# Fitting a minibinder to adenosylcobinamide kinase

The site on this bacterial adenosylcobinamide kinase posed a problem of mixed chemistry. Oily and aromatic side chains lay among acidic and basic ones, spread over helices and loops. A binder had to cover the nonpolar surface without stranding charged groups away from water.

Target sequence: MGKLIYLTGPVRSGKSRRAVELGREWGDGVVFVATWRPLAGDAEMAERVRRHRAERPADWRVLEAPHAVGDALAAMRPAPSGVVMDCLTLWLSDRMELSDDAIVADWEAELARFRASPWPMVIVGNEVGWSLVPEHPALRRFRDLAGTLGQRTAAAADEAWLYVAGCPVRLK

Starting binder, 69 residues: MSEVDREFVEELRKIEPSMGDAMAEVVENLSERQIVSKRLGYVFANVIESEDQERQFFDALGRYLDRRQ

Structure prediction before any mutation:
Amino acid sequence: MGKLIYLTGPVRSGKSRRAVELGREWGDGVVFVATWRPLAGDAEMAERVRRHRAERPADWRVLEAPHAVGDALAAMRPAPSGVVMDCLTLWLSDRMELSDDAIVADWEAELARFRASPWPMVIVGNEVGWSLVPEHPALRRFRDLAGTLGQRTAAAADEAWLYVAGCPVRLK
Amino acid sequence: MSEVDREFVEELRKIEPSMGDAMAEVVENLSERQIVSKRLGYVFANVIESEDQERQFFDALGRYLDRRQ
């Protein structure tokens, strides 16, 4: 089974760049999982996502917003040489219409698929709300779920790293 | 676009122009639930570049969601 790595930290911490660096070590068959699904007709947002992600190698295959990430990866031919998923926060955002329990159960099922996979994988997360507790209940829910999913991801991972100011701190 | 929507988008543009742009296309047409599920993660992951912007975004969005209802 391949190594599962979790990178987390605040915005602008260097974690996404590190995820790309890890992916470069995994050969020519890397798959990038883009977890965000643009709304139909939202060309401006789609362009900004593409622009912000231009730093990844152009030859990586991209898997856009699959419903079941683990199953989609397992079906790919040729098989991935490694997987970079950026990010867990976007995965969560697309699912906020579900109950908390369903979201957590769905993510734990994905983690089980990733752990059973033969290729190395890195998942990028975000530390949400370190600066302040949001007042609106929907925003508080988002922060709390992001924290819960981060805990479950770190627990399942073989390595977990916190990135602050471009500097890694080994968490596990 | 309502006055509340316009004020929100303008407030976000002062924080970061792309933050306001990300919301401007959808605020008229999406429910509160859709805005949270489709834009919050995007703005957080791809637009916010500092903890100050994160705080400002959550504050502005929270006020907007309260006023929109």

All structures here were computed, so every effect on binding is a prediction rather than a measurement. Each round altered the current lead, the best design up to that point, and was compared with it. Residues belong to the binder unless identified as the target's.

## The rim and the central helix

Round 1 changed Ser18 to Asn, Leu30 to Gln and Asp59 to Tyr. Ser18 had grazed target Arg48, Leu30 had rested on target Leu39, and Asp59 had brushed target Leu132. The variant was predicted to bind about as well as the start, which remained the lead. None of the new residues made a lasting contact, suggesting that the old contacts contributed little.

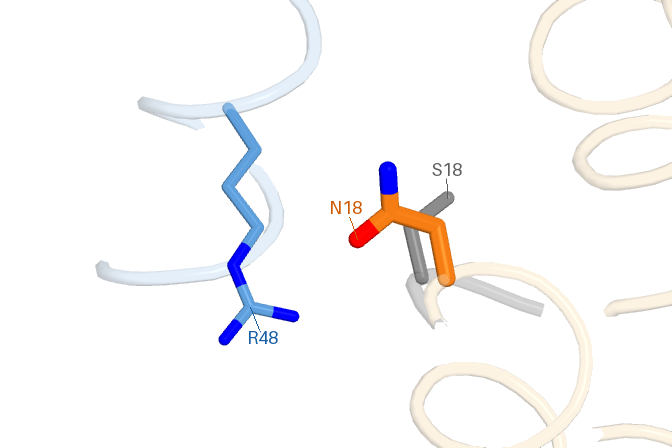
Ser18 to Asn near target Arg48, with the old side chain gray, the new one orange and target residues blue, as in all close-ups. These views use one predicted model apiece and draw its polar contacts as dashes; only those that persist from model to model count as bonds in the text.

Round 2 changed Gly62 to Trp in helix 4, where the glycine had lightly touched target His136 and Leu139. With this substitution, the binder was expected to bind far less tightly, and the lead was unchanged. The variant could not be placed reliably on the target. Probably the indole ring needed room that this close approach did not offer.

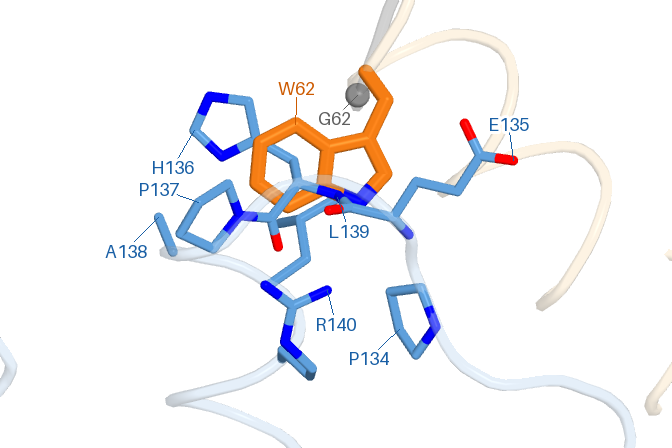
Gly62 to Trp, overlaid on the earlier design's pose, near target His136 and Leu139.

Round 3 changed Phe44 to Tyr in the central helix 3, where the ring had lain against target Val11, Thr89, Asn126 and Val128. Following this substitution, predicted binding was about as strong as before, and Phe44 stayed. Tyrosine kept those contacts except target Val11, so the site apparently tolerated a hydroxyl without rewarding it.

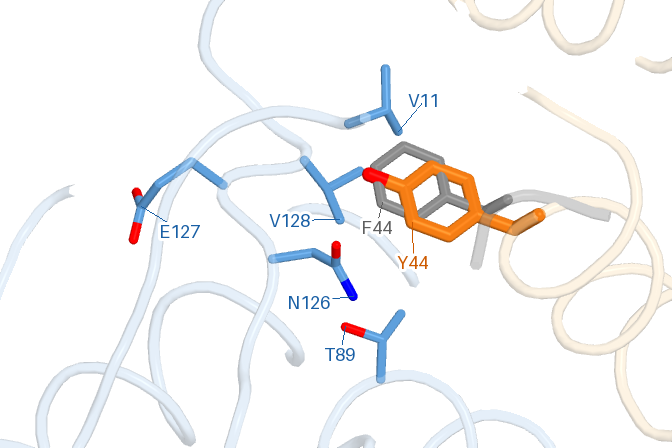
Phe44 to Tyr among target Val11, Thr89, Asn126 and Val128.

Round 4 changed Val26 to Met, Gln34 to His and Gly41 to Val. Val26 and Gln34 had only skimmed target Leu39 and Glu97, respectively, while the backbone of Gly41 had hydrogen-bonded to target Ser93. Relative to the current lead, these substitutions weakened the modelled association and were dropped. No dependable binding geometry emerged. Valine may have crowded the space at position 41, but the effects could not be separated.

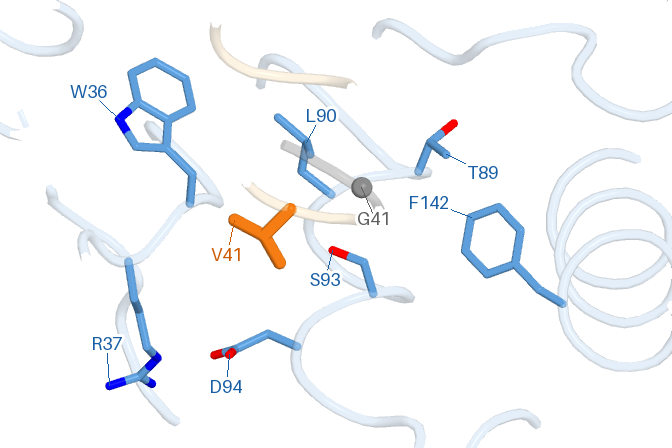
Gly41 to Val near target Leu90, Ser93 and Asp94.

## The end of helix 3 and the adjoining loop

Round 5 changed Val47 to Phe at the end of helix 3, where the valine had had no stable contact with the target. This substitution greatly boosted predicted binding, and the variant became the current lead. Phe47 lay against target Arg48. Tyr42 also reached that arginine and hydrogen-bonded to target Glu44, while Phe44 and Ile48 gave up their packing against target Val11. An aromatic face suits arginine's flat, positive guanidinium group and its aliphatic stem, which plausibly explains the gain.

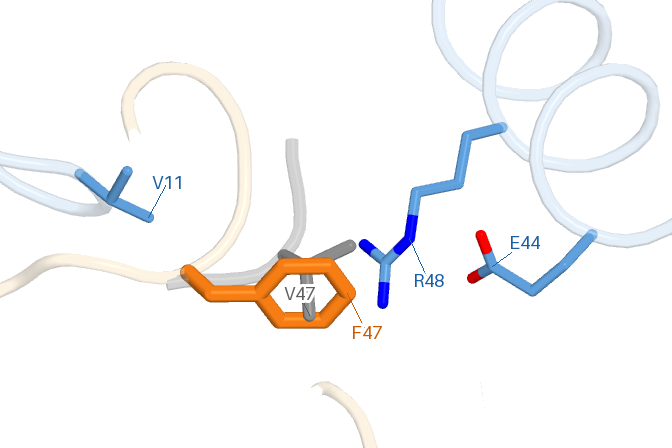
Val47 to Phe with target Val11, Glu44 and Arg48.

Round 6 changed Ala45 to Asp, replacing a methyl group that had sat against target Leu90. The variant was predicted to bind much worse and was set aside. Its position on the target was uncertain. A larger side chain probably fitted poorly here, and burying a carboxylate beside leucine would have added a cost for shedding water.

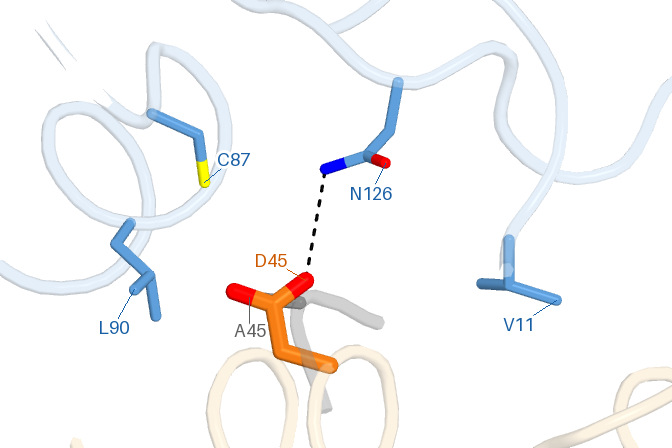
Ala45 to Asp near target Cys87 and Leu90.

Round 7 changed Leu30 to Phe, Phe44 to Gly and Ile48 to Glu. Leu30 had touched target Leu39, Phe44 had nestled against target Val128 and Phe142, and Ile48 had formed a backbone-to-backbone hydrogen bond with target Val11. With these substitutions, the binder was expected to bind far less tightly, so none was kept. No trustworthy complex was obtained. Glycine at 44 could have left a cavity and loosened the helix, though the other changes may also have mattered.

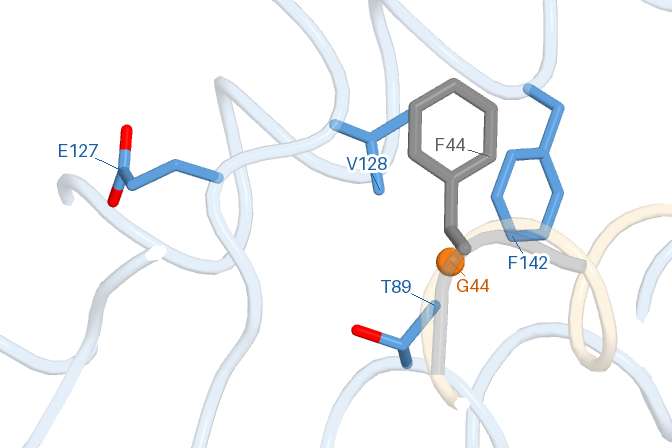
Phe44 to Gly near target Thr89, Val128 and Phe142.

Round 8 changed Ala45 to Val, again at the contact with target Leu90. Following this substitution, predicted binding was much weaker, and alanine stayed. Val45 touched target Cys87, Thr89 and Leu90, but Ala22 and Tyr42 lost their respective packing and hydrogen bond with target Glu44. Since aspartate had also fared badly, space was the likely constraint: even nonpolar bulk may have shifted the helix.

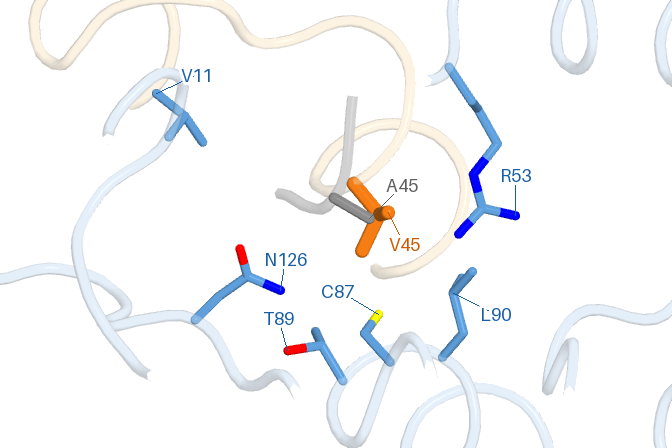
Ala45 to Val beside target Cys87, Thr89 and Leu90.

Round 9 changed Phe47 to Val, Ile48 to Glu and Glu49 to Asp. Phe47 had covered target Arg48, Ile48 had bonded through its backbone to target Val11, and Glu49 had touched that valine and formed a salt bridge with target Arg12. Relative to the current lead, the combination sharply weakened the modelled association and was discarded. The binder had no well-defined placement. Undoing round 5 could alone have been costly, so little could be inferred about the other substitutions.

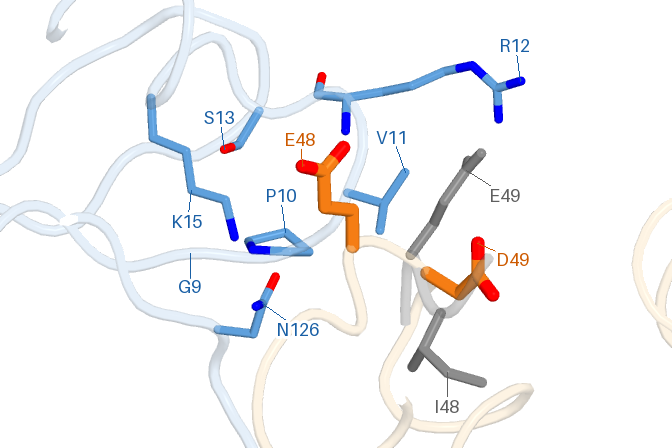
Ile48 to Glu and Glu49 to Asp, overlaid on the earlier design's pose, near target Val11 and Arg12.

## The flanking helices and nearby positions

Round 10 changed Glu25 to Ala in helix 2, and Arg55 to Tyr and Gln56 to Arg in helix 4. Glu25 had lain against target Glu44, Arg55 had grazed target Ser131, and Gln56 had lacked a regular partner. Together the substitutions boosted predicted binding, and all were carried into the new lead. Ala25 just reached target Asp42, Tyr55 settled against target Leu132, and Arg56 made no persistent contact. Removing a negative charge near acidic residues and covering a leucine were both plausible benefits, but neither was tested alone.

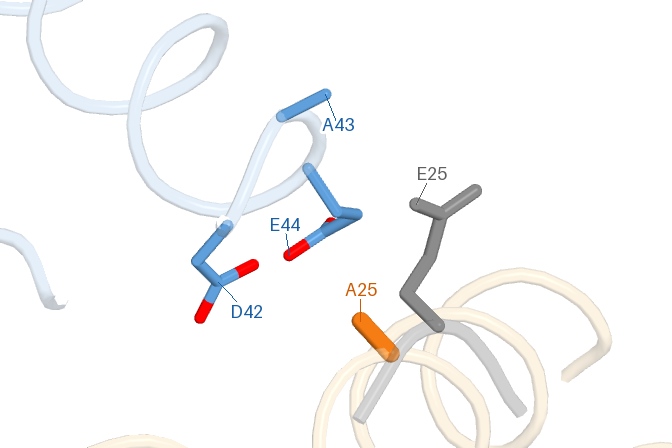
Glu25 to Ala near target Asp42, Ala43 and Glu44.

Round 11 changed Asn29 to Ser in helix 2, where the asparagine had had no consistent target contact. The variant was predicted to bind much worse and was not retained. Ser29 brushed target Ala40, while hydrogen bonds from Tyr42 to target Glu44 and from Glu54 to target Ser131 disappeared. The local contacts did not explain these distant losses; asparagine may have supported the binder's own shape.

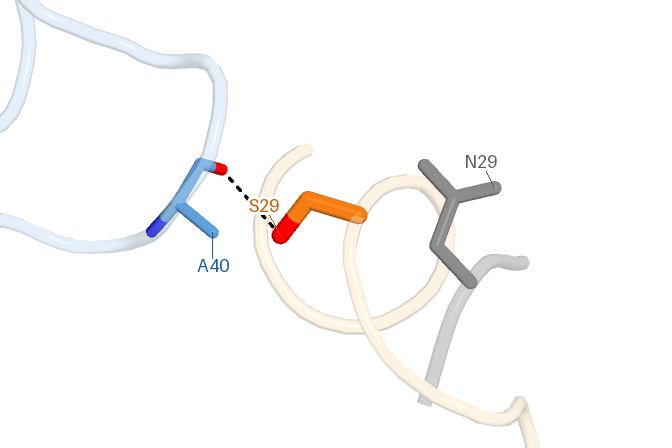
Asn29 to Ser near target Ala40.

Round 12 changed Glu28 to Ala, another helix 2 position without a lasting target contact. With this substitution, the binder was expected to bind about as tightly, and the lead stood. Alanine made no contact either, suggesting that this charge mattered little to the interface.

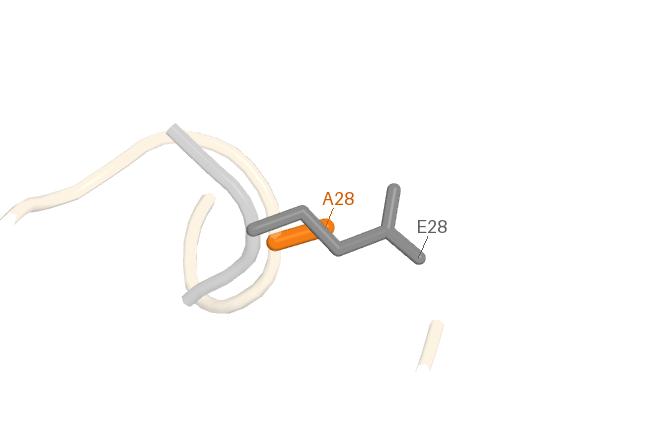
Glu28 to Ala, with no target residue close enough to draw.

Round 13 changed Asn46 to Ser in helix 3, where the asparagine had leaned on target Arg48. Following this substitution, predicted binding was far weaker, so Asn46 stayed. Serine only skimmed target Val11 and Arg48, and Tyr42 lost its hydrogen bond to target Glu44. The shorter side chain probably could not support the arrangement around the arginine.

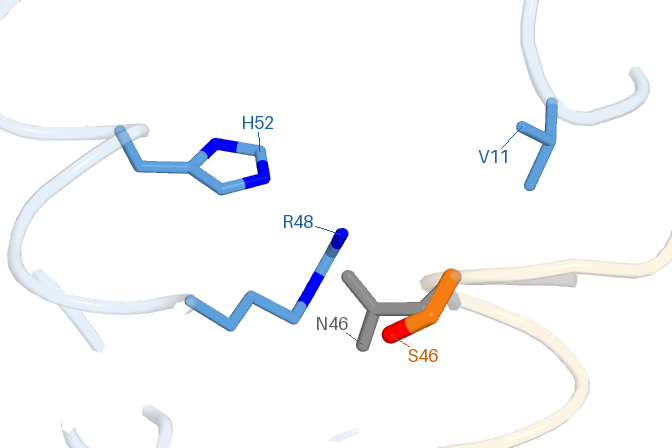
Asn46 to Ser with target Val11, Arg48 and His52.

Round 14 changed Ser31 to Thr in the loop before helix 3, where serine had not steadily engaged the target. Relative to the current lead, the modelled association was essentially unaltered, and serine was kept. Thr31 also stayed clear. Asn46 gained a hydrogen bond to target His52 and Tyr42 lost contact with target Trp36, with no evident net effect.

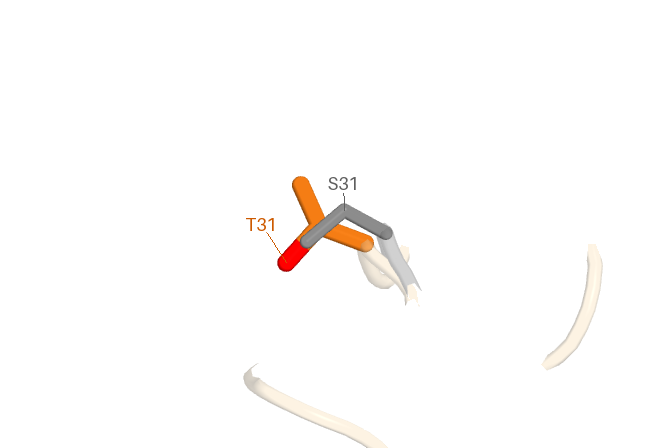
Ser31 to Thr, with no target residue within drawing range.

## The loop at position 48 and the surrounding helices

Round 15 changed Ile48 to Arg, at the backbone hydrogen bond with target Val11. This substitution greatly reduced predicted binding and was dropped. The variant found no convincing position on the target. A long, charged side chain may have disturbed a loop conformation that isoleucine supported.

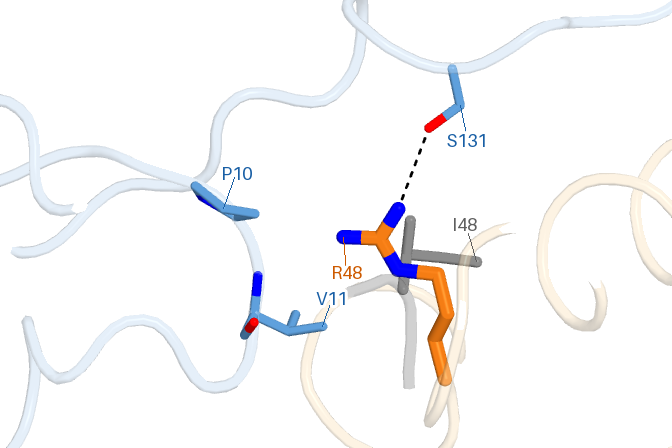
Ile48 to Arg near target Pro10, Val11 and Ser131.

Round 16 changed Ile48 to Leu, exchanging isomers at the same link to target Val11. The variant was predicted to bind much worse, and isoleucine remained. Leucine preserved the backbone hydrogen bond, so the contacts did not explain the loss. Isoleucine branches next to the backbone, unlike leucine, arginine or glutamate, and that shape may have helped organize the loop.

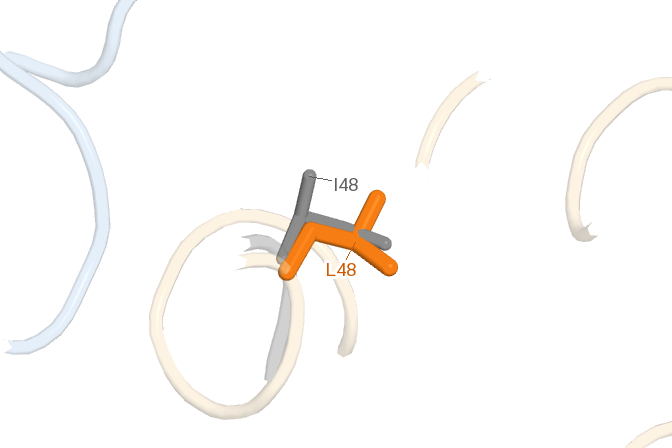
Ile48 to Leu, with no target residue near enough to show.

Round 17 changed Tyr42 to Phe, Glu54 to Phe and Phe58 to Ala. Tyr42 had touched target Trp36 and Met45 and hydrogen-bonded to target Glu44. Glu54 had hydrogen-bonded to the backbone of target Gly129, Trp130 and Ser131, and Phe58 had covered target Pro134 and Leu139. With these substitutions, the binder was expected to bind far less tightly, and the lead was retained. Phe42 touched target Met45 and Arg48, Phe54 met target Ser131 and Pro134, and Ala58 reached only target Pro134. Lost hydrogen bonds and reduced nonpolar coverage were both likely costs, with their shares unknown.

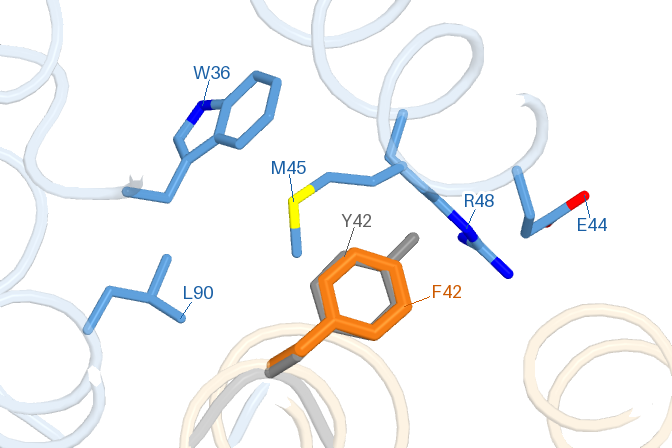
Tyr42 to Phe among target Trp36, Glu44, Met45 and Arg48.

Round 18 changed Val26 to Arg in helix 2, where valine had grazed target Leu39 and Asp42. Following this substitution, predicted binding was weaker, and Val26 stayed. Arginine only brushed target Gly41 and Asp42, forming no salt bridge, while Tyr42 lost target Trp36 and Leu65 lost target Leu139. A longer side chain may have disturbed the fit, as methionine might have in round 4.

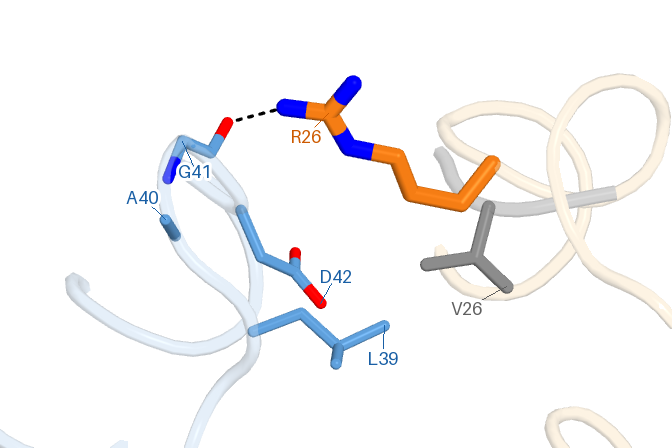
Val26 to Arg near target Leu39, Gly41 and Asp42.

## The whole interface

The best design was the lead from round 10, carrying Glu25 to Ala, Val47 to Phe, Arg55 to Tyr and Gln56 to Arg. It was predicted to bind far better than the start, with a confidently modelled interface.

Final binder: MSEVDREFVEELRKIEPSMGDAMAAVVENLSERQIVSKRLGYVFANFIESEDQEYRFFDALGRYLDRRQ

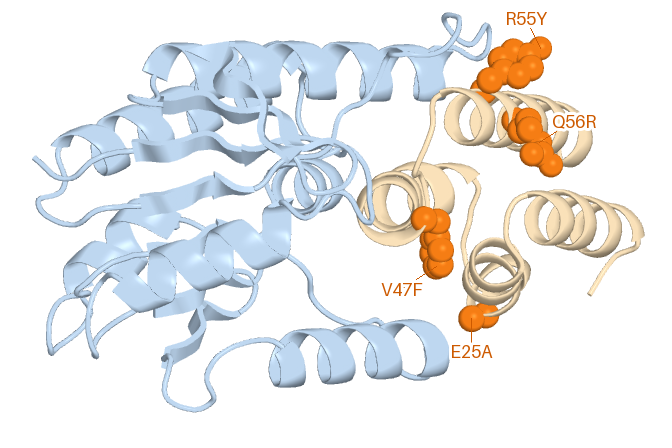
The whole final complex, with the target pale blue, the binder pale orange and side chains that differ from the start as orange spheres.

The predictions favored a close-fitting helix 3, with an aromatic ring at 47 and asparagine at 46 against target Arg48. Position 45 needed a side chain as small as alanine beside target Leu90, and position 44 accepted phenylalanine or tyrosine near target Val128. Isoleucine was preferred at 48, asparagine at 29, and glycine over tryptophan at 62.

Other features had support from the modelled contacts without being tested singly. Leu40, Tyr55, Phe58, Leu61 and Leu65 covered the nonpolar surface around target Leu132, Leu139 and Phe142. Lys38, Arg39 and Glu49 paired with target Asp94, Asp42 and Arg12, respectively. Tyr42 offered a hydroxyl to target Glu44, Glu54 engaged the target's loop from Gly129 to Ser131, and Ala25 left an uncharged group beside an acidic patch.

The predictions argued against adding bulk at close approaches, placing arginine at 26, or assuming that conservative swaps at 29, 46 and 48 were harmless. They favored filling the open space beside target Arg48 with an aromatic ring while preserving the snug fit around it.